# Designing a minibinder for human EF-hand calcium-binding domain-containing protein 10

Target sequence: METSSRELQAAEYLEKHQIKEVVSYLTSALLFFRPEKPKEYLISLLERLRIAKVTGVAFPFFMDNSNIVAMFEMMDSSGRGTISFVQYKEALKTLGLCTEDEDLQDDGHKITLDKFKEEVNKRMKEI

Starting binder: SKARREFIRTVLLVLLKHMPETFYTFFAIIYARANGRPVFKGGFNPKLLAAYISYLRRGVEAGDEDVIDFQVDVLEEILDIFGFVLPDHDDDN

Predicted starting complex, target first:
């Protein structure tokens, strides 16, 4: 296999700008949100990510459906099918889906997997 | 420019070589919608997605310029929107 000078320049460009990470992130977003118009969704997401990069705001992190389930199952160590409000809030912060100042309302109910996935979906669409 | 597009083509081919599962999936989702058979309409259709992944992969391996050009067009648009600065080079070609 031959690696050309042009190919080496391309590989260096990918590493310098973390393009593999960006496109992987976009792929995960498409599989997670499954938008009917994927290109239009990606344009909106890319504009927000570009602004976050320039302004230093944390780059939103999200996981595919299997990773969301794994994250929930890790928090639900007893296997009850629910997590606490505190765990829920920390998970959203970890995913970059809520801010330190956001006033999440605790209605006293435990958070199910379905509610967790639904809220993550909602917030990823709003970015 | 022709030099800019040739660099983006090289970037595409490096991406597909190193992480084929991820990036063919990415392009297949977009291609499916553009081709009129979206993989997410009425829910997720994993068999249709797999068929588009195979189609794009085989096309790139065969040097199918229409298949490669589609993916170059998509990548170019992403790089432009995200604000990536491409290397400035005087291409002798």
């Amino acid at each position: 296999m031959e690696t050309s000078s042009r190919e080496l320049q391309a590989a260096e460009y990918l590493e310098k700008h973390q393009i593999k990470e960006v496109v992987s992130y976009l792929t995960s977003a498409l599989l997670f949100f499954r938008p009917e118009k994927p290109k239009e969704y990606l344009i909106s997401l890319l504009e927000r990510l570009r602004i976050a990069k320039v302004t230093g705001v944390a780059f939103p992190f999200f996981m595919d459906n299997s990773n969301i389930v794994a994250m929930f199952e890790m928090m639900d160590s007893s296997g009850r099918g629910t997590i606490s409000f505190v765990q829920y809030k920390e998970a959203l912060k970890t995913l970059g889906l809520c801010t330190e100042d956001e006033d999440l309302q605790d209605d006293g109910h435990k958070i199910t997997l379905d509610k967790f996935k639904e809220e993550v979906n909602k917030r990823m669409k709003e970015i | 420019s022709k030099a800019r597009r040739e660099f983006i083509r090289t970037v595409l081919l490096v991406l597909l070589k190193h992480m084929p599962e991820t990036f063919y999936t990415f392009f297949a989702i977009i291609y499916a919608r553009a081709n009129g058979r979206p993989v997410f309409k009425g829910g997720f259709n994993p068999k249709l997605l797999a068929a588009y992944i195979s189609y794009l992969r085989r096309g790139v391996e065969a040097g199918d310029e229409d298949v490669i050009d589609f993916q170059v067009d998509v990548l170019e648009e992403i790089l432009d929107i995200f604000g990536f600065v491409l290397p400035d080079h005087d291409d002798d070609n």

Every structure here, and every gain, loss or neutral effect, is computed rather than measured.

## 1. p.Phe26Val

With the starting binder as the template, what does p.Phe26Val in helix 2 do?

Prediction: It is expected to reduce affinity, and is dropped. Phe26 lies against target Val23, Leu26, Thr27, Leu30 and Leu42, whereas valine reaches only Thr27 and Leu30. Shrinking this residue alone probably leaves the largely hydrophobic patch underfilled.

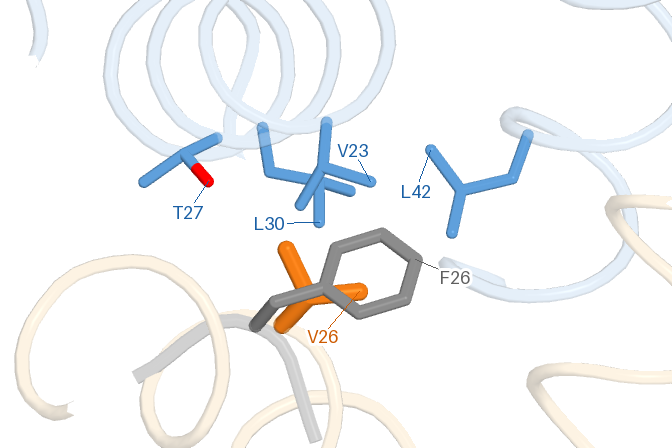
Substitution p.Phe26Val (old side chain gray, overlaid on the new pose; new side chain orange) with target Val23, Thr27, Leu30 and Leu42 in blue. Throughout, dashed lines are the polar contacts of just the one model drawn; only those that persist from model to model count as bonds in the text.

## 2. p.Phe82Leu

How does p.Phe82Leu in helix 4 fare?

Prediction: This variant is predicted to strengthen binding and becomes the template. Leucine keeps target Leu46 and Arg50 but gives up Val22, Leu49, Lys53 and Phe59. Binder Ile81 and Phe84 gain backbone hydrogen bonds to target Arg50 and Tyr13, respectively, so the smaller side chain may let its neighbours settle closer.

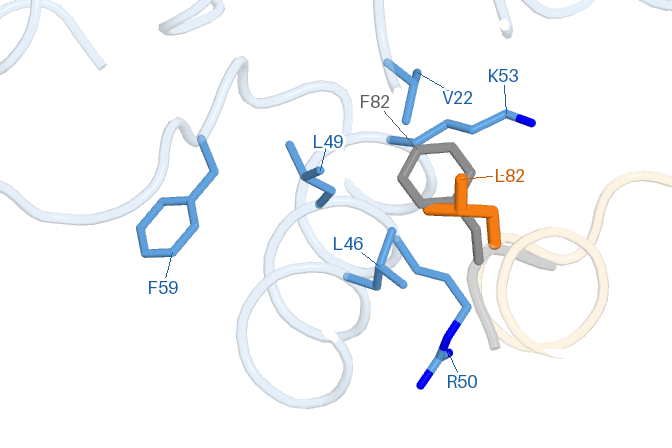
Substitution p.Phe82Leu with target Val22, Leu46, Leu49 and Arg50.

## 3. p.Lys17Arg

What follows from p.Lys17Arg in helix 1?

Prediction: Expected affinity is about the same, so Lys17 stays. Lysine has no steady partner, while arginine forms a salt bridge with target Glu7. Competition from water may offset that attraction.

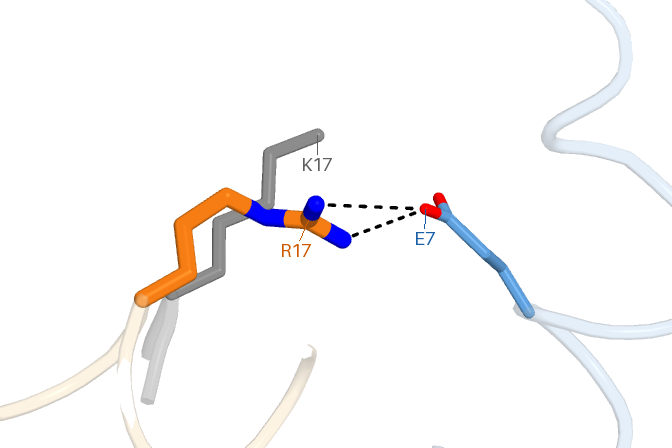
Substitution p.Lys17Arg with target Glu7.

## 4. p.Phe7Trp, p.Val11Trp, p.Ile81Trp, p.Phe84Asn

What happens with p.Phe7Trp and p.Val11Trp in helix 1, p.Ile81Trp in helix 4 and p.Phe84Asn in the following loop?

Prediction: The set is predicted to weaken binding greatly and is discarded. Target Tyr13 trades binder position 7 for Trp11. Trp81 reaches target Leu42 but loses Glu47 and the Arg50 hydrogen bond, while Asn84 abandons target Tyr13, His17, Ile19 and Lys53. The binder shifts, perhaps to accommodate the bulky rings.

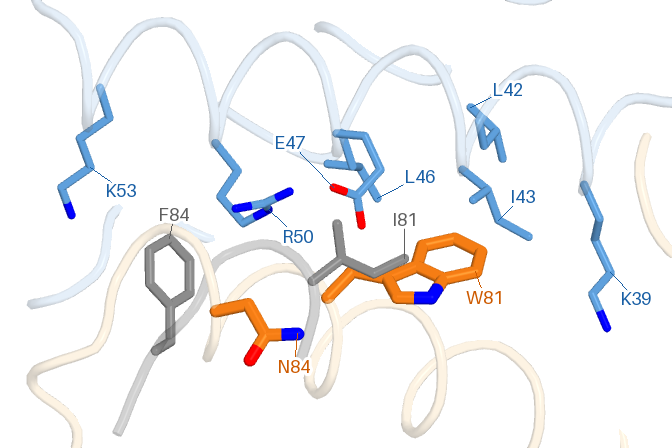
Substitutions p.Ile81Trp and p.Phe84Asn with target Leu42, Ile43, Leu46 and Arg50.

## 5. p.His18Leu

Does p.His18Leu in helix 1 matter?

Prediction: It is expected to reduce affinity slightly, so His18 remains. Histidine rests against target Lys20, whereas leucine only grazes Lys20 and Leu14. A polar residue may suit this charged neighbour better.

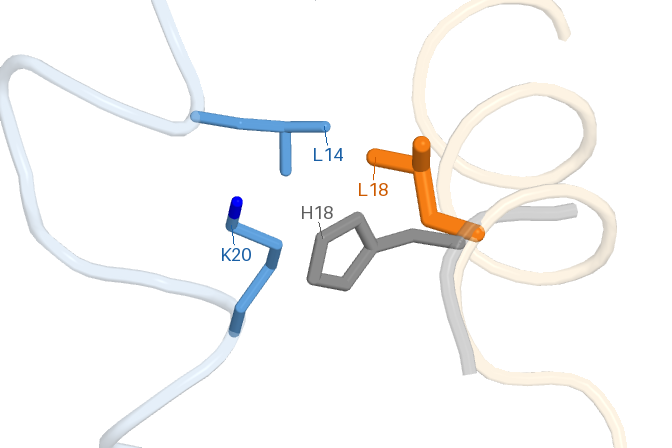
Substitution p.His18Leu with target Leu14 and Lys20.

## 6. p.Phe7Leu, p.Ile30Tyr, p.Phe40Gln, p.Phe84His

What if helical p.Phe7Leu and p.Ile30Tyr accompany the loop substitutions p.Phe40Gln and p.Phe84His?

Prediction: Together they are predicted to weaken binding sharply, and the template stands. In the template, Phe7 and Phe84 both meet target Tyr13, Ile30 touches target Leu42, and Phe40 covers target Leu30, Arg34 and Pro35. The variant cannot be placed reliably, so lost hydrophobic packing is only a possible cause.

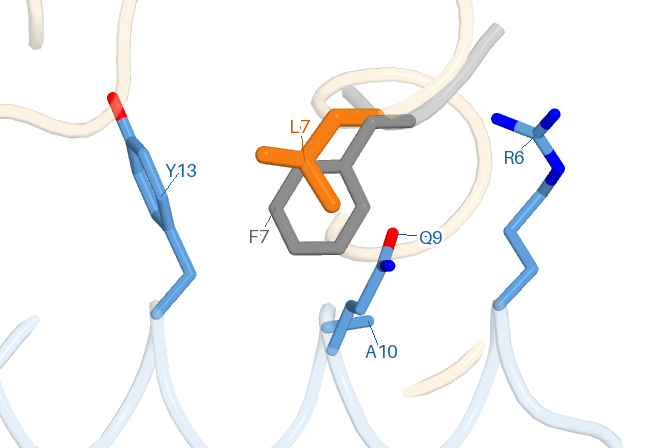
Substitution p.Phe7Leu with target Arg6, Gln9, Ala10 and Tyr13.

## 7. p.His18Glu, p.Glu77Tyr, p.Ile81Asn, p.Val85Ile

How do p.His18Glu, helix 4's p.Glu77Tyr and p.Ile81Asn, and loop substitution p.Val85Ile combine?

Prediction: They are expected to reduce affinity and are not kept. Glu18 pairs with target Lys20, but Tyr77 exchanges a salt bridge to target Lys39 for contact with Ile43 and Leu46. Asn81 retains only target Leu46, and position 85 remains marginal. The helix 4 losses may outweigh the gains.

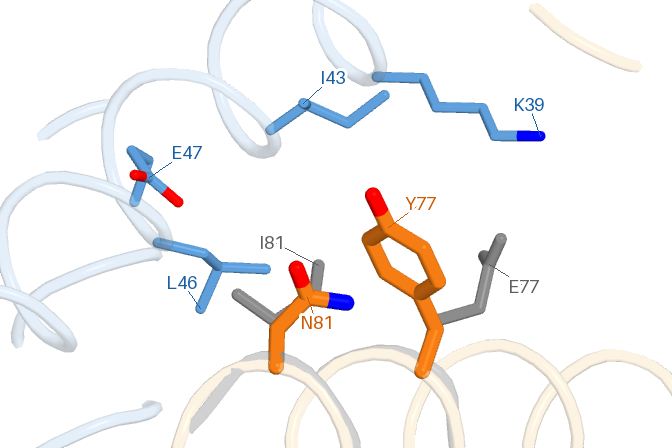
Substitutions p.Ile81Asn and p.Glu77Tyr with target Lys39, Ile43, Leu46 and Glu47.

## 8. p.Leu15Phe, p.Ile29Phe, p.Phe40Val, p.Ile81Phe

What comes of adding helical rings through p.Leu15Phe, p.Ile29Phe and p.Ile81Phe, alongside p.Phe40Val?

Prediction: Binding is predicted to weaken, leaving the template unchanged. Phe15 swaps target Lys20 for Ile19, Phe29 loses target Pro38, Val40 loses target Leu30, and Phe81 loses target Ile43 and the Arg50 hydrogen bond. The rings may fit poorly, though no substitution is isolated.

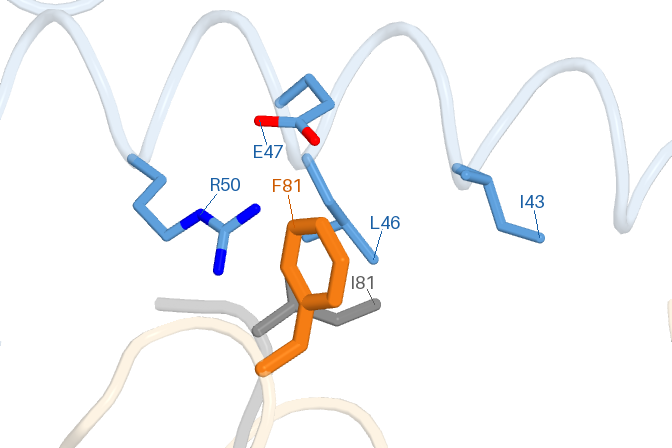
Substitution p.Ile81Phe with target Ile43, Leu46, Glu47 and Arg50.

## 9. p.Phe26Leu

How does helix 2 respond to p.Phe26Leu?

Prediction: The substitution is expected to reduce affinity and is set aside. Of the ring's target partners, leucine holds only Leu42. In this template it apparently cannot span the same hydrophobic surface.

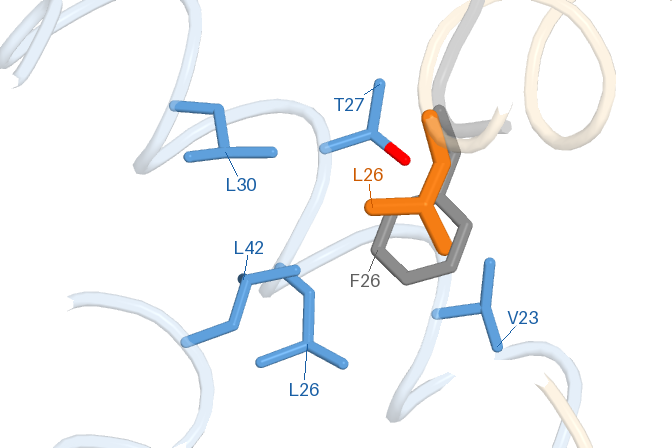
Substitution p.Phe26Leu with target Val23, Leu26, Thr27, Leu30 and Leu42.

## 10. p.Val11Ala, p.Arg33Glu, p.Val85Pro, p.Leu86Val

What about p.Val11Ala, helix 2's p.Arg33Glu, and p.Val85Pro with p.Leu86Val in the tail?

Prediction: This combination is expected to enhance affinity and becomes the template. Arg33 hydrogen-bonds to the backbone of target Glu36; Glu33 instead bonds to that of target Lys39 and touches Lys37. A negative charge plausibly suits these lysines. Pro85 takes over from binder Phe84 in bonding to target Tyr13, and may stiffen the tail. Ala11 loses target Ala10, and Val86 merely brushes target Tyr13. The credit belongs to the set.

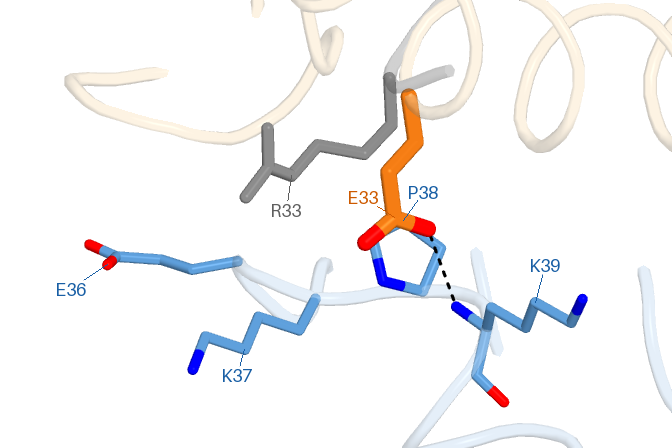
Substitution p.Arg33Glu with target Glu36, Lys37, Pro38 and Lys39.

## 11. p.Phe7Leu, p.Phe23Trp, p.Phe40Ala, p.Gly42His

Where do helical p.Phe7Leu and p.Phe23Trp lead with loop substitutions p.Phe40Ala and p.Gly42His?

Prediction: Binding is predicted to stay level, and the template is retained. Leu7 loses target Tyr13, Trp23 loses target Lys20, and neither Ala40 nor His42 engages the target steadily. New contacts from binder Met19 to target Lys20 and Val23 might compensate.

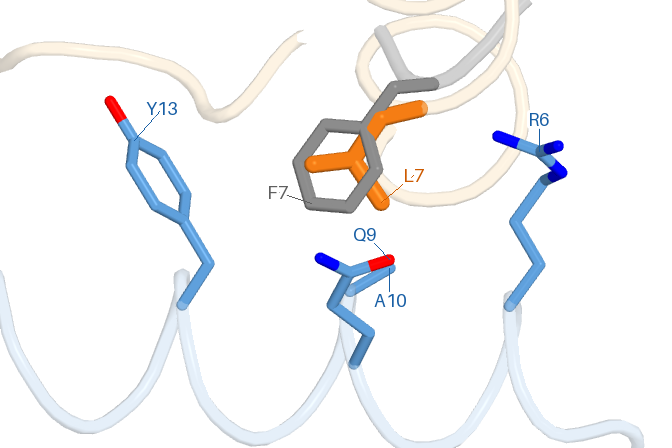
Substitution p.Phe7Leu with target Arg6, Gln9, Ala10 and Tyr13.

## 12. p.Glu6Arg, p.Phe23Ala, p.Phe26Leu, p.Phe84Ile

What results from helix 1's p.Glu6Arg, helix 2's p.Phe23Ala and p.Phe26Leu, and the tail's p.Phe84Ile?

Prediction: The variant is predicted to strengthen binding and is the new template. Ala23 withdraws to a faint touch on target Val23, which binder Leu15 and Met19 now reach. Binder Leu26 contacts target Val23 and Leu26, while Ile84 keeps target His17 and trades Ile19 and Lys53 for packing against Tyr13. Binder Arg6 approaches target Arg6, a like-charge pairing that does not explain the gain. Since p.Phe26Leu alone is unfavorable in an earlier template, its effect may depend on its neighbours or simply be outweighed.

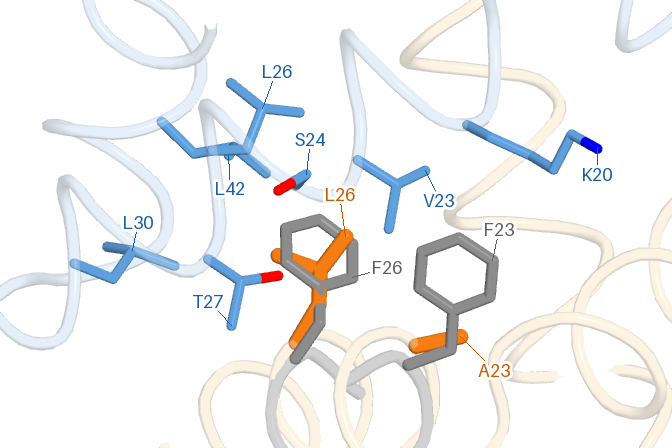
Substitutions p.Phe26Leu and p.Phe23Ala with target Lys20, Val23, Leu26 and Leu42.

## 13. p.Leu26Phe, p.Ile30Val, p.Phe44Glu, p.Ile84Thr

What if p.Leu26Phe restores the ring beside p.Ile30Val, with p.Phe44Glu and p.Ile84Thr in the loops?

Prediction: Little change in affinity is expected, so none is adopted. Phe26 regains target Leu30 and Leu42, while Val30 loses target Pro38 and Lys39 and scarcely reaches Leu42. Glu44 adds a salt bridge to target Arg34, and Thr84 a hydrogen bond to target Lys53. Gains and losses seem to cancel.

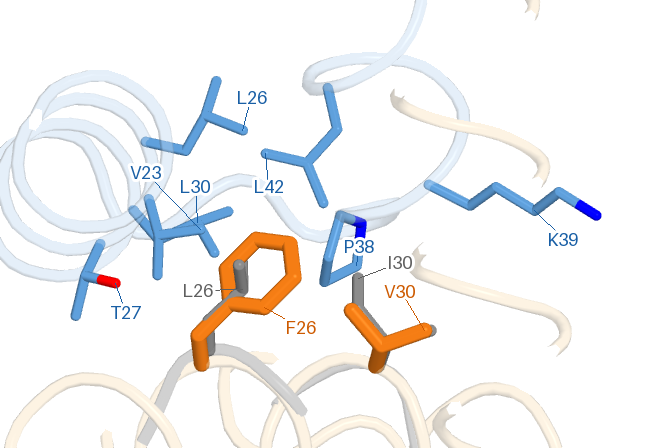
Substitutions p.Leu26Phe and p.Ile30Val with target Val23, Leu30, Pro38 and Leu42.

## 14. p.His18Glu, p.Glu21Asp, p.Phe44Leu, p.Ser54Asp

How do p.His18Glu, p.Glu21Asp and p.Ser54Asp, in helices 1 to 3, fare with p.Phe44Leu?

Prediction: Predicted binding hardly moves, and the template stays. Glu18 again forms a salt bridge with target Lys20, and Leu44 preserves contact with target Arg34. Binder positions 21 and 54 lack steady target partners before and after, which probably limits their influence.

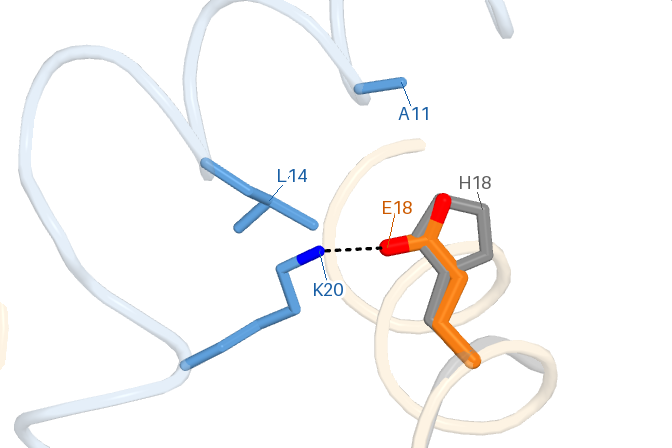
Substitution p.His18Glu with target Ala11, Leu14 and Lys20.

## 15. p.Ile81Thr

What does p.Ile81Thr do in helix 4?

Prediction: Affinity is expected to remain similar, so Ile81 stays. Threonine loses target Ile43 and Glu47 but keeps Leu46 and the backbone hydrogen bond to Arg50, which may be the more important interactions.

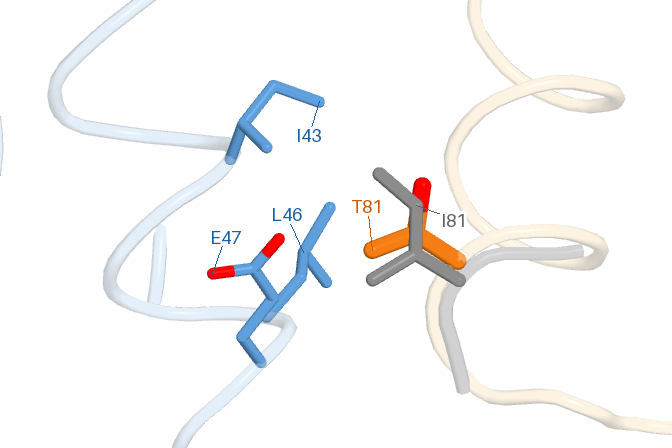
Substitution p.Ile81Thr with target Ile43, Leu46 and Glu47.

## What the predictions favor

Variant 12 is the best overall, carrying the substitutions of variants 2 and 10 along with its own. It has a confidently modelled interface and is predicted to bind far more strongly than the starting binder.

Final binder: SKARRRFIRTALLVLLKHMPETAYTLFAIIYAEANGRPVFKGGFNPKLLAAYISYLRRGVEAGDEDVIDFQVDVLEEILDILGIPVPDHDDDN

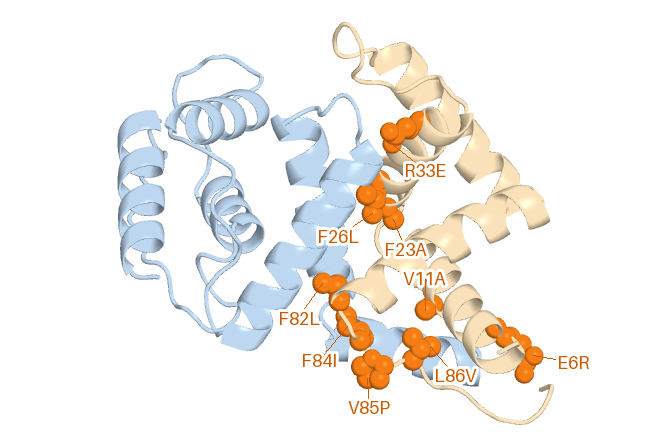
The final complex, with the target pale blue, the binder pale orange and side chains that differ from the start as orange spheres.

The predictions favor moderately sized hydrophobic side chains against the target's helices. Binder Leu15, Met19 and Leu26 gather around target Val23, binder Ile29 and Ile30 meet target Pro38, and binder Ile78, Ile81 and Leu82 cover target Leu46. Leucine at 82 is the only individually isolated gain, and position 81 tolerates threonine.

With support only from combinations, they also favor binder Glu33 near target Lys37 and Lys39, a small residue at binder position 23, and binder Ile84 and Pro85 beside target Tyr13 and His17.

They disfavor shrinking binder Phe26 on its own, as well as sets that add several bulky rings or make several hydrophobic contact residues polar. Extra salt bridges to target Glu7, Lys20 or Arg34 bring no evident predicted benefit.